Redesigning a minibinder against a GNAT family N-acetyltransferase

The starting design was a minibinder of 94 residues that rested its fourth and fifth helices, and the loop between them, against a GNAT family N-acetyltransferase from Pseudomonadota. All structures and binding outcomes described here were computed, not measured.

Target sequence: MSAADEVGVAIRRCGTDDAAALAAVSAATFMETYAGLLGSADILAHCALHFTAERYAAALSDDGYAFWLAEAVPGGAPVGFAMLSPPDLPSVRTFGDDVELKRIYLLHRFHGGGHGATLMGVAVEEARRRGAGRLLLGVYKKNPRALAFYGRQGFEPIGDRLFRVGDTDYEDAVLAKAL

Starting design: MSELEELLDELENADDEDKEEIFKKFFDLFMKEVDPEAVLKKLAETNKTAAEMFYRALAFGIEVLEEGFEDDDDIEDALYVAKTLIKIYKAVTN

Co-folded model of the target and the binder:
């Protein structure tokens, strides 16, 4: 049995000391997703603007947000995360008790093993604890594997949105899970 | 339809290492025996949510035919997709 075969993943709720880990893993997962699609300057600018310890520290102090890290075992290296937030999905009708699963990512090496489902589960449990009626998310329409995963998790389509990344227009499905 | 249901049962019960091959066989047969375009046309008029779920299930199957499974999350998703395709097809043809 190799050391790689024994690397596990532990998922835990974040506190205010986790801003640096969240910044690092969000940049890593963004780079992994968009390398080959966007140029270096666009990737670096996006990471510098959005994936900062300062922005995550502010969000970690805001009760409207919640975060979890997936951490490699042993060593605790951040390898994925999930983020709940207030909804920011202007193309669909939202209700005051809706919550958005804003981000859910794992580095590709750590896909499988049920870790995506575990991250989803902790996010769903928190949304239910808050009394949310629905958990919402946006997902790229041309990602059949992600769409199949969300379907299996009980999400159904409720609308669409468009976004531009580089010179490419992407269509996101907006999905909802009744809680 | 009985052959598709036998393949679904086989998919559900097989060892994980065999599931990719069984799913590809299921999906290949589904595309040959079910007219997915006709199903989508009918669903578009009667149940837009089911039409989108069916379309997305087809897109997953096409990607697996082309690329195979990437990891063991695809195993669970493939079973879900196969069940979804059969369920929606039966609902349209009843």
């Amino acid at each position: 049995m190799s050391a790689a075969d024994e690397v596990g993943v532990a998922i835990r709720r974040c506190g205010t000391d986790d801003a640096a880990a969240l910044a690092a893993v969000s940049a890593a997962t963004f780079m992994e997703t968009y390398a080959g699609l966007l140029g270096s300057a666009d990737i670096l600018a996006h990471c510098a603007l959005h994936f900062t310890a300062e922005r995550y520290a502010a969000a970690l102090s805001d009760d409207g947000y919640a975060f979890w890290l997936a951490e490699a075992v042993p060593g605790g290296a951040p390898v994925g995360f999930a983020m709940l937030s207030p909804p920011d999905l202007p193309s669909v009708r939202t209700f005051g008790d809706d919550v958005e699963l804003k981000r859910i990512y794992l580095l590709h090496r750590f896909h499988g093993g049920g870790h995506g489902a575990t991250l989803m589960g902790v996010a769903v449990e928190e949304a239910r604890r808050r009394g949310a009626g629905r958990l919402l998310l946006g997902v790229y329409k041309k990602n059949p594997r992600a769409l199949a995963f969300y379907g299996r998790q009980g999400f159904e389509p409720i609308g669409d949105r468009l976004f531009r990344v580089g010179d490419t227009d992407y269509e996101d499905a907006v999905l909802a899970k009744a809680l | 339809m009985s052959e598709l249901e036998e393949l679904l049962d086989e998919l559900e019960n097989a060892d994980d290492e065999d599931k990719e091959e069984i799913f590809k066989k299921f999906f290949d047969l589904f595309m040959k025996e079910v007219d997915p375009e006709a199903v989508l046309k009918k669903l578009a008029e009667t149940n837009k949510t089911a039409a989108e779920m069916f379309y997305r299930a087809l897109a997953f199957g096409i990607e697996v035919l082309e690329e195979g499974f990437e990891d063991d999350d695809d195993i669970e998703d493939a079973l879900y997709v196969a069940k979804t395709l059969i369920k929606i097809y039966k609902a349209v043809t009843n």

The site centered on the target helix bearing Pro144, Arg145, Ala148 and Arg152. The binder laid Phe60 against this helix, surrounded Arg145 with acidic side chains, and paired Asp77 with Arg152. Its fourth helix extended to Pro157 on a target strand, while its Asp71, Asp72 and Asp73 met the target loop around Gly112. Each candidate carried one change to the best design so far, called the baseline.

1. The first candidate changed glutamate 63 to leucine in the fourth helix. The glutamate had touched the target's Pro144 and formed a salt bridge with Arg145. Placed in the baseline, the change shifted predicted binding favorably and was kept. Leucine still touched both residues, and the binder's Thr49 and Glu70 gained contacts with the target's Glu156 and His108, respectively. Nonpolar packing against the proline ring and arginine stem may have been worth more than one of several salt bridges.

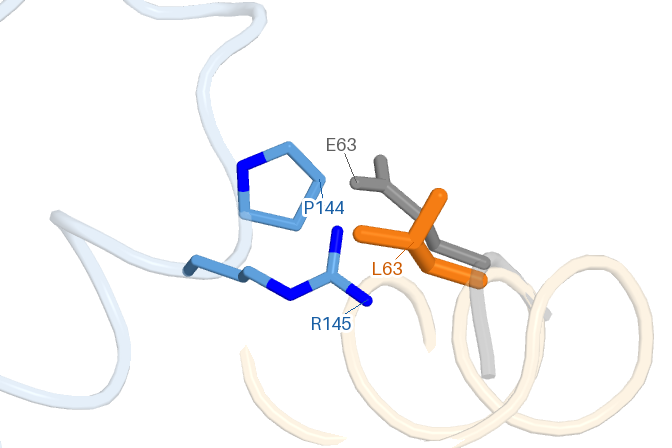
Glutamate 63 (gray) to leucine (orange), with the target's Pro144 and Arg145 in blue. The close-ups each come from a single predicted structure, whose polar contacts are dashed; a bond that most other predictions lack is treated as absent in the text.

2. Threonine 49, which lay in the fourth helix against the target's Glu156 and Pro157, was changed to glutamate. The candidate was predicted to be a poorer binder than the baseline and was set aside. Glu49 only grazed Pro157, and the binder's Asp73 lost its packing against the target's Gly112. Repulsion from Glu156 was a plausible cause.

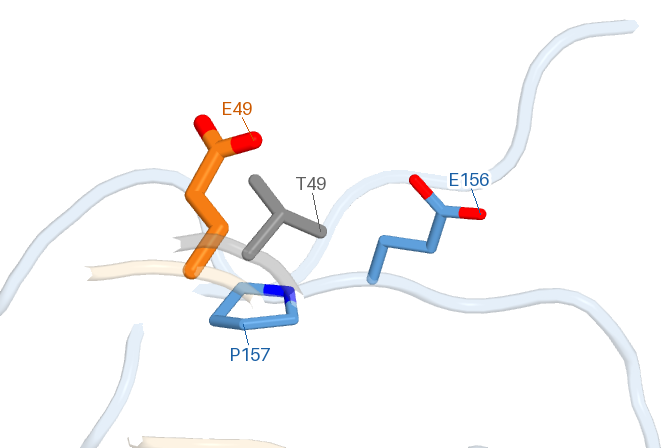
Threonine 49 to glutamate, with the target's Glu156 and Pro157.

3. Tyrosine 80 was changed to glutamate in the fifth helix. The tyrosine had covered the target's Gly151 and Arg152 and hydrogen-bonded to the Gly151 backbone. The change appeared to impair modelled binding severely and was dropped. No reliable binding arrangement emerged, so new contacts could not be assigned. Glutamate probably could not replace the broad ring lying over the glycine.

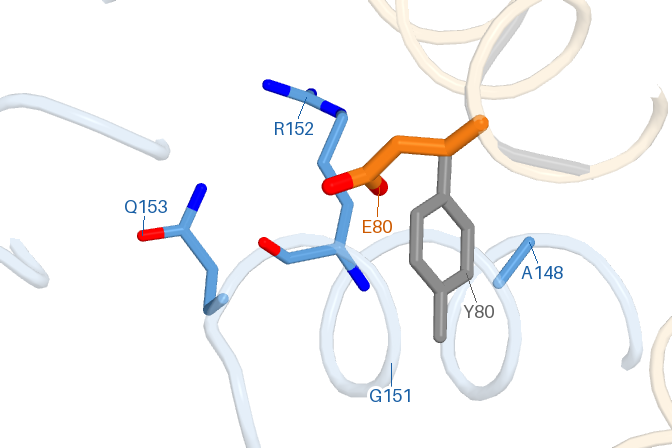
Tyrosine 80 to glutamate, overlaid on the earlier design's pose, with the target's Gly151 and Arg152.

4. Phenylalanine 60, set in the fourth helix against the target's Arg145 and Ala148, was changed to tryptophan. This shifted predicted binding unfavorably, and phenylalanine stayed. Tryptophan touched both residues and Pro144, but the binder's Glu70 lost contact with the target's His108, as did Asp73 with the target's Gly112. The larger ring may have nudged the binder away from that loop.

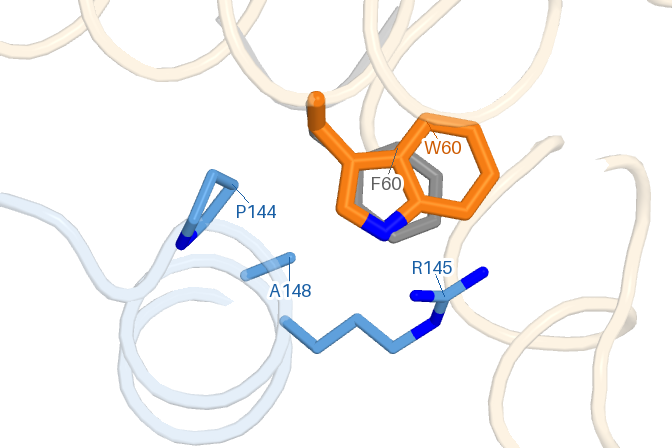
Phenylalanine 60 to tryptophan, with the target's Pro144, Arg145 and Ala148.

5. Aspartate 74 was changed to glutamine in the fifth helix, where it had rested against the target's Arg145 in a salt bridge. The candidate was predicted to be a far poorer binder and was discarded. It could not be placed on the target with confidence, suggesting that this short, charged side chain helped anchor the interface.

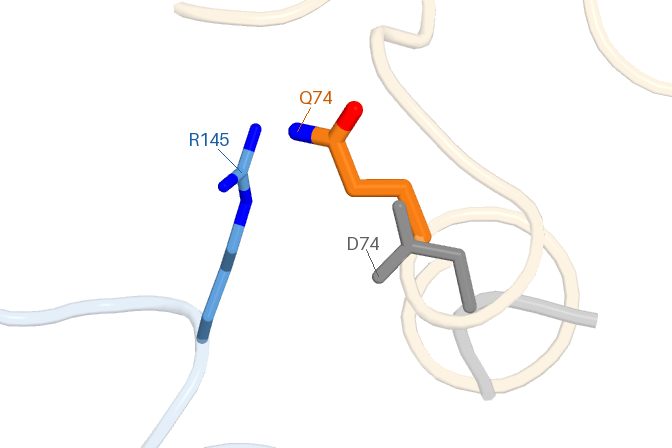
Aspartate 74 to glutamine, with the target's Arg145.

6. One turn along, aspartate 77 was changed to tyrosine. The aspartate had touched the target's Ala148 and Phe149 and formed a salt bridge with Arg152. The change appeared to weaken computed binding greatly and was not kept. There was no dependable complex to inspect, but the ring was probably too bulky for a position so close to the target helix.

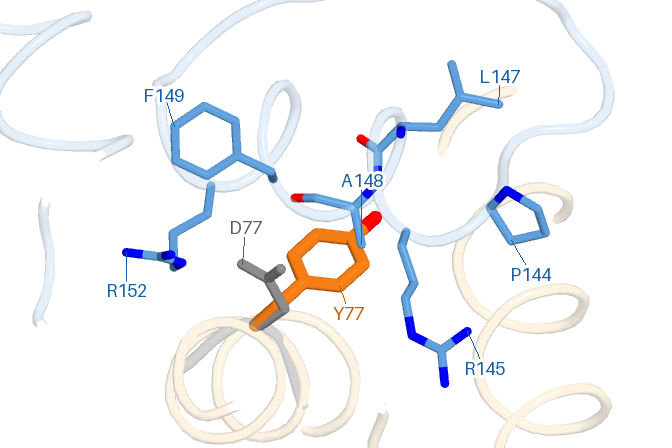
Aspartate 77 to tyrosine, overlaid on the earlier design's pose, with the target's Ala148, Phe149 and Arg152.

7. Glutamate 76, which leaned from the fifth helix onto the target's Arg152, was changed to lysine. In the baseline, this shifted predicted binding sharply for the worse, and glutamate was retained. The candidate's position on the target became uncertain. A positive charge beside the arginine likely replaced attraction with repulsion.

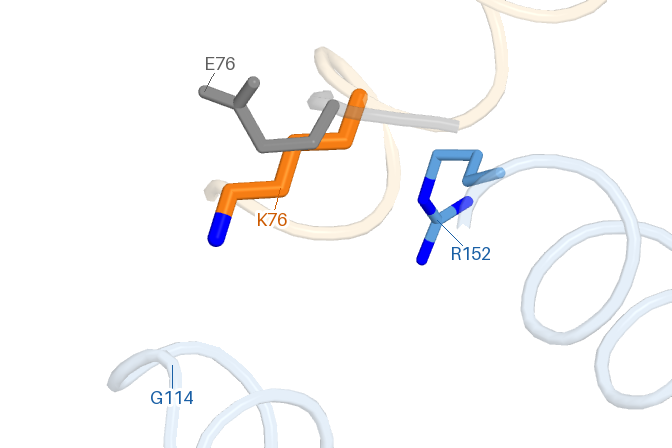
Glutamate 76 to lysine, with the target's Gly114 and Arg152.

8. Glutamate 67 was changed to tyrosine in the fourth helix. It had formed another of the salt bridges to the target's Arg145. The candidate was expected to bind less well than the baseline and was set aside. Tyrosine found no consistent partner, and the binder's Thr49 and Asp73 lost packing against the target's Glu156 and Gly112. The change seemingly gave up a charge pair for nothing in return.

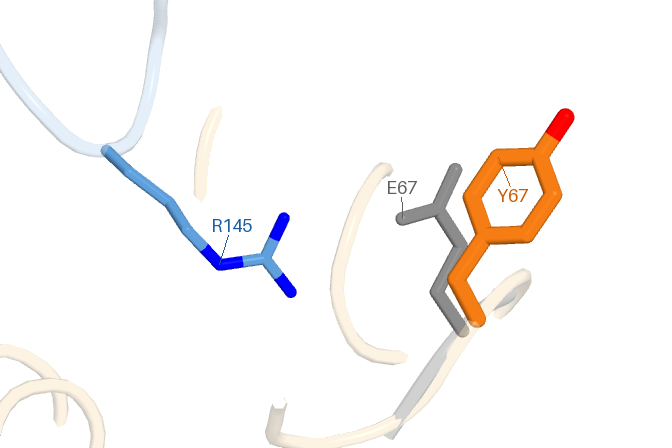
Glutamate 67 to tyrosine, with the target's Arg145.

9. Aspartate 77, still touching the target's Ala148 and Phe149 and paired with Arg152, was changed to asparagine. This appeared to improve predicted binding and was carried forward. Asparagine rested on Ala148 and hydrogen-bonded to Arg152 and the Phe149 backbone, while the binder's Asp73 took up a salt bridge with Arg152. Similar in size to aspartate, asparagine can also donate hydrogen bonds. The new network apparently outweighed some lost packing at the binder's Thr49 and Asp73 and the loss of Tyr80's hydrogen bond to the target's Gly151.

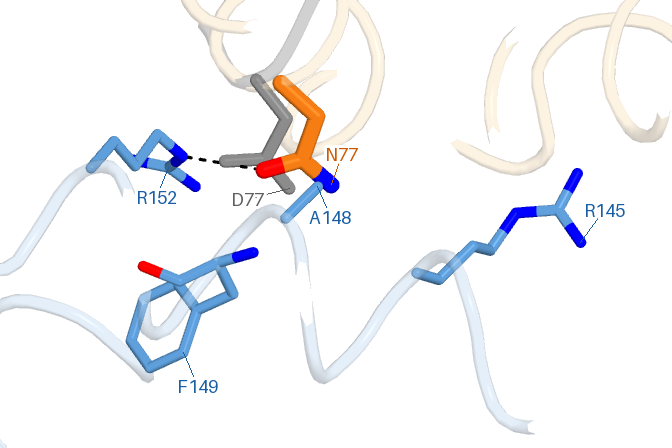
Aspartate 77 to asparagine, with the target's Ala148, Phe149 and Arg152.

10. Arginine 56 was changed to phenylalanine in the fourth helix. The arginine had touched the target's Leu147 and, in the starting design, lain near the like charge of Lys141. The change moved predicted binding in a favorable direction and joined the baseline. The ring contacted the target's Leu147, Pro157 and Ala173, a nonpolar patch that probably suited it better than a charged group. The binder's Glu52 also gained a salt bridge with Lys141, and its Met53 reached the target's Glu156.

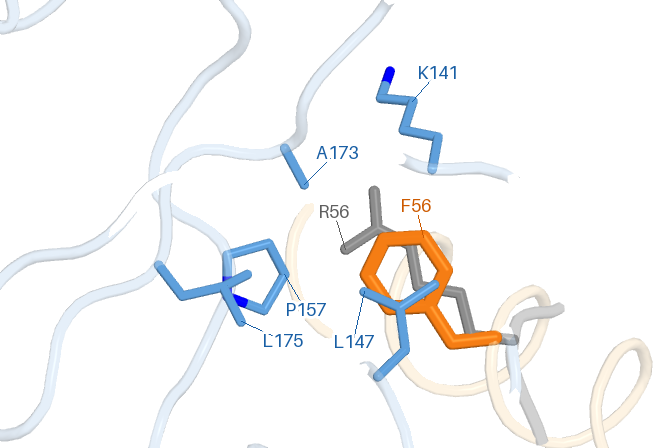
Arginine 56 to phenylalanine, with the target's Lys141, Leu147, Pro157 and Ala173.

11. Methionine 53, lying in the fourth helix against the target's Glu156 and Pro157, was changed to lysine. The candidate was predicted to be on par with the baseline, so methionine stayed. Lysine preserved both contacts and added a salt bridge to Glu156. The cost of drawing charged groups away from water may have cancelled that gain.

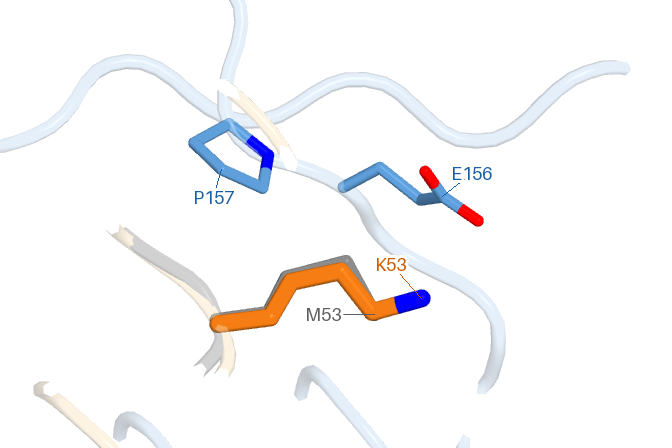
Methionine 53 to lysine, with the target's Glu156 and Pro157.

12. Leucine 63, which touched the target's Pro144 and Arg145, was changed to valine. This appeared to have essentially no effect on modelled binding, and leucine remained. Valine reached the same residues, suggesting that a smaller nonpolar side chain was sufficient here.

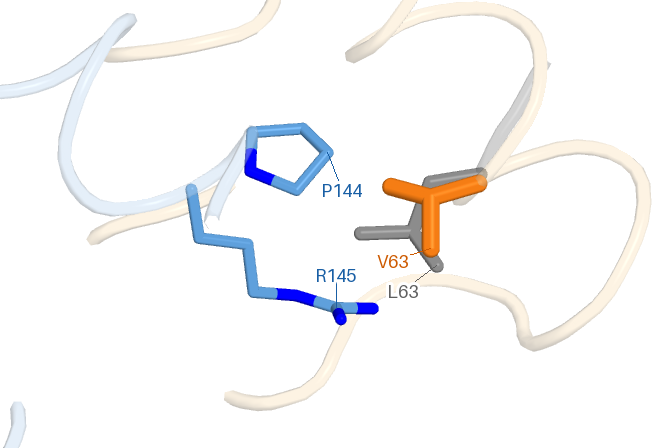
Leucine 63 to valine, with the target's Pro144 and Arg145.

13. Glutamate 76, resting on the target's Arg152, was changed to aspartate. The change left predicted binding about where it was and was not adopted. Aspartate kept the contact and formed a salt bridge with the arginine. Taken with the lysine candidate at this position, the result suggested that charge mattered more than length.

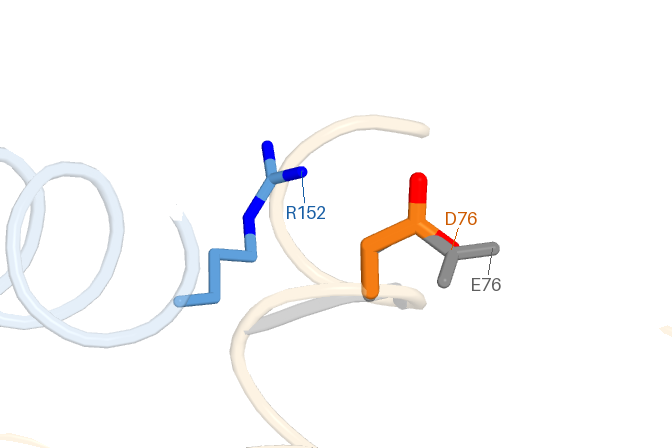
Glutamate 76 to aspartate, with the target's Arg152.

14. Asparagine 77 was changed to tyrosine. The asparagine had touched the target's Ala148 and hydrogen-bonded to Arg152 and the Phe149 backbone. The prediction was for a far poorer binder, and the baseline stood. As before, tyrosine here yielded no trustworthy complex, again pointing to a shortage of room.

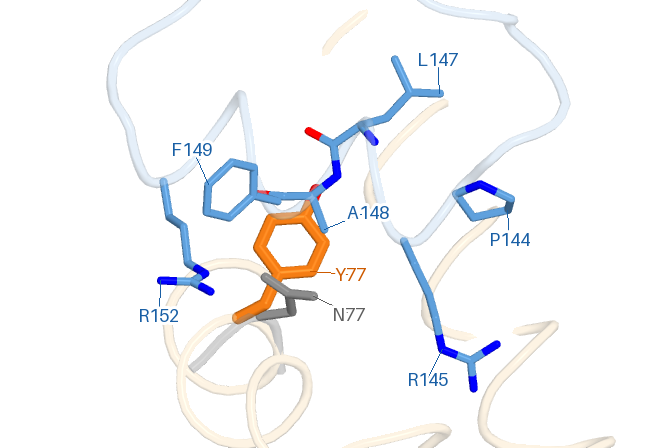
Asparagine 77 to tyrosine, overlaid on the earlier design's pose, with the target's Ala148, Phe149 and Arg152.

15. Phenylalanine 60, now against the target's Pro144, Arg145 and Ala148, was changed to tyrosine. This appeared to make little difference to computed binding, and phenylalanine was retained. Tyrosine kept those contacts, although the binder's Asp74 lost packing against Arg145 and its Asn77 lost the hydrogen bond to the target's Phe149. The site seemed to accommodate a single ring more readily than tryptophan's fused pair.

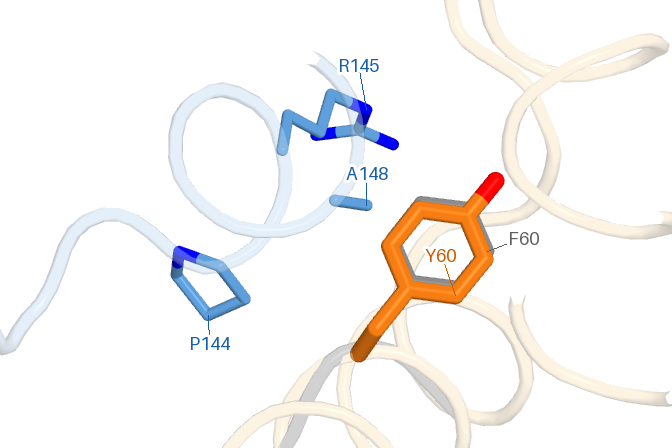
Phenylalanine 60 to tyrosine, with the target's Pro144, Arg145 and Ala148.

16. Phenylalanine 56, which covered the target's Leu147, Pro157 and Ala173, was changed to tyrosine. Placed in the baseline, the change left predicted binding much as it was and was not kept. Tyrosine covered the same patch, though the binder's Glu52 lost its salt bridge to the target's Lys141. The ring's packing probably mattered more than that charge pair.

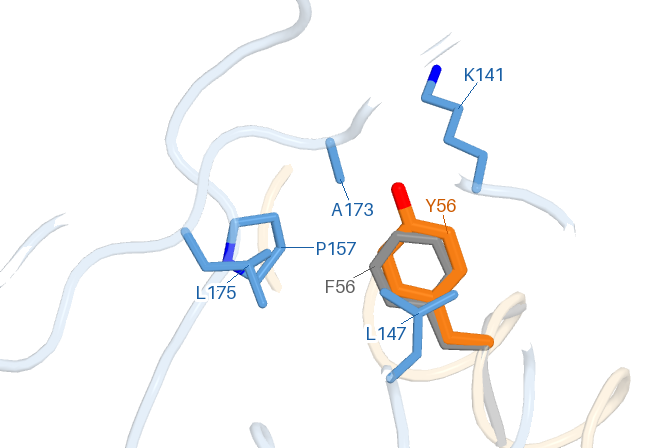
Phenylalanine 56 to tyrosine, with the target's Lys141, Leu147, Pro157 and Ala173.

17. Phenylalanine 56, on that same nonpolar patch, was changed to leucine. The candidate was predicted to be a poorer binder than the baseline and was set aside. Leucine touched the target's Leu147 but not Pro157 or Ala173. Nonpolar character alone seemed insufficient without the reach of an aromatic ring.

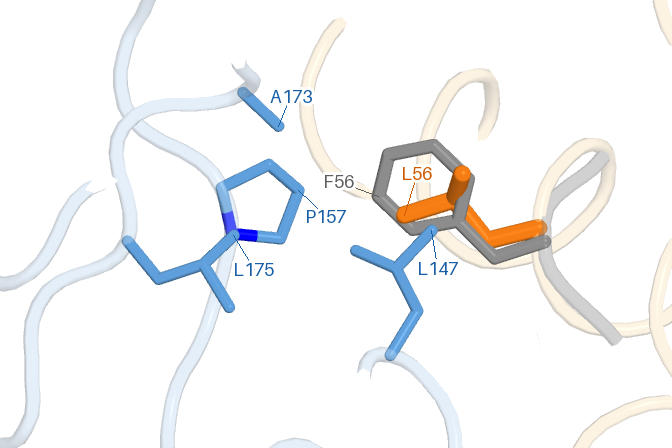
Phenylalanine 56 to leucine, with the target's Leu147, Pro157 and Ala173.

The best design combined glutamate 63 to leucine, aspartate 77 to asparagine and arginine 56 to phenylalanine. It was predicted to bind far better than the starting design, and its interface was modelled with confidence.

Final design: MSELEELLDELENADDEDKEEIFKKFFDLFMKEVDPEAVLKKLAETNKTAAEMFYFALAFGILVLEEGFEDDDDIENALYVAKTLIKIYKAVTN

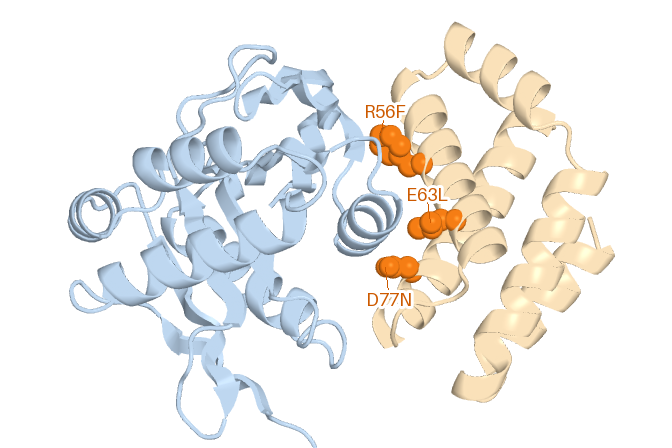
The final complex, with the target in pale blue, the binder in pale orange and the side chains that differ from the start as orange spheres.

Along the binder's fourth helix, the predictions favored nonpolar packing: phenylalanine or tyrosine at 56 to span the target's Leu147, Pro157 and Ala173, a single aromatic ring at 60, and leucine or valine at 63 beside the target's Pro144. Around the target's arginines they favored mostly polar partners, with the binder's Glu67 and Asp74 facing Arg145, and an acidic residue at 76, asparagine at 77 and tyrosine at 80 gathered about Arg152.

The predictions weighed most heavily against a binder with glutamine at 74, lysine at 76, tyrosine at 77 or glutamate at 80. They also disfavored glutamate at 49, arginine or leucine at 56, tryptophan at 60 and tyrosine at 67. An added salt bridge at 53 or 76 brought no clear predicted benefit, so the favored binder kept acidic partners for both arginines while covering the neighboring nonpolar surface with side chains of suitable size.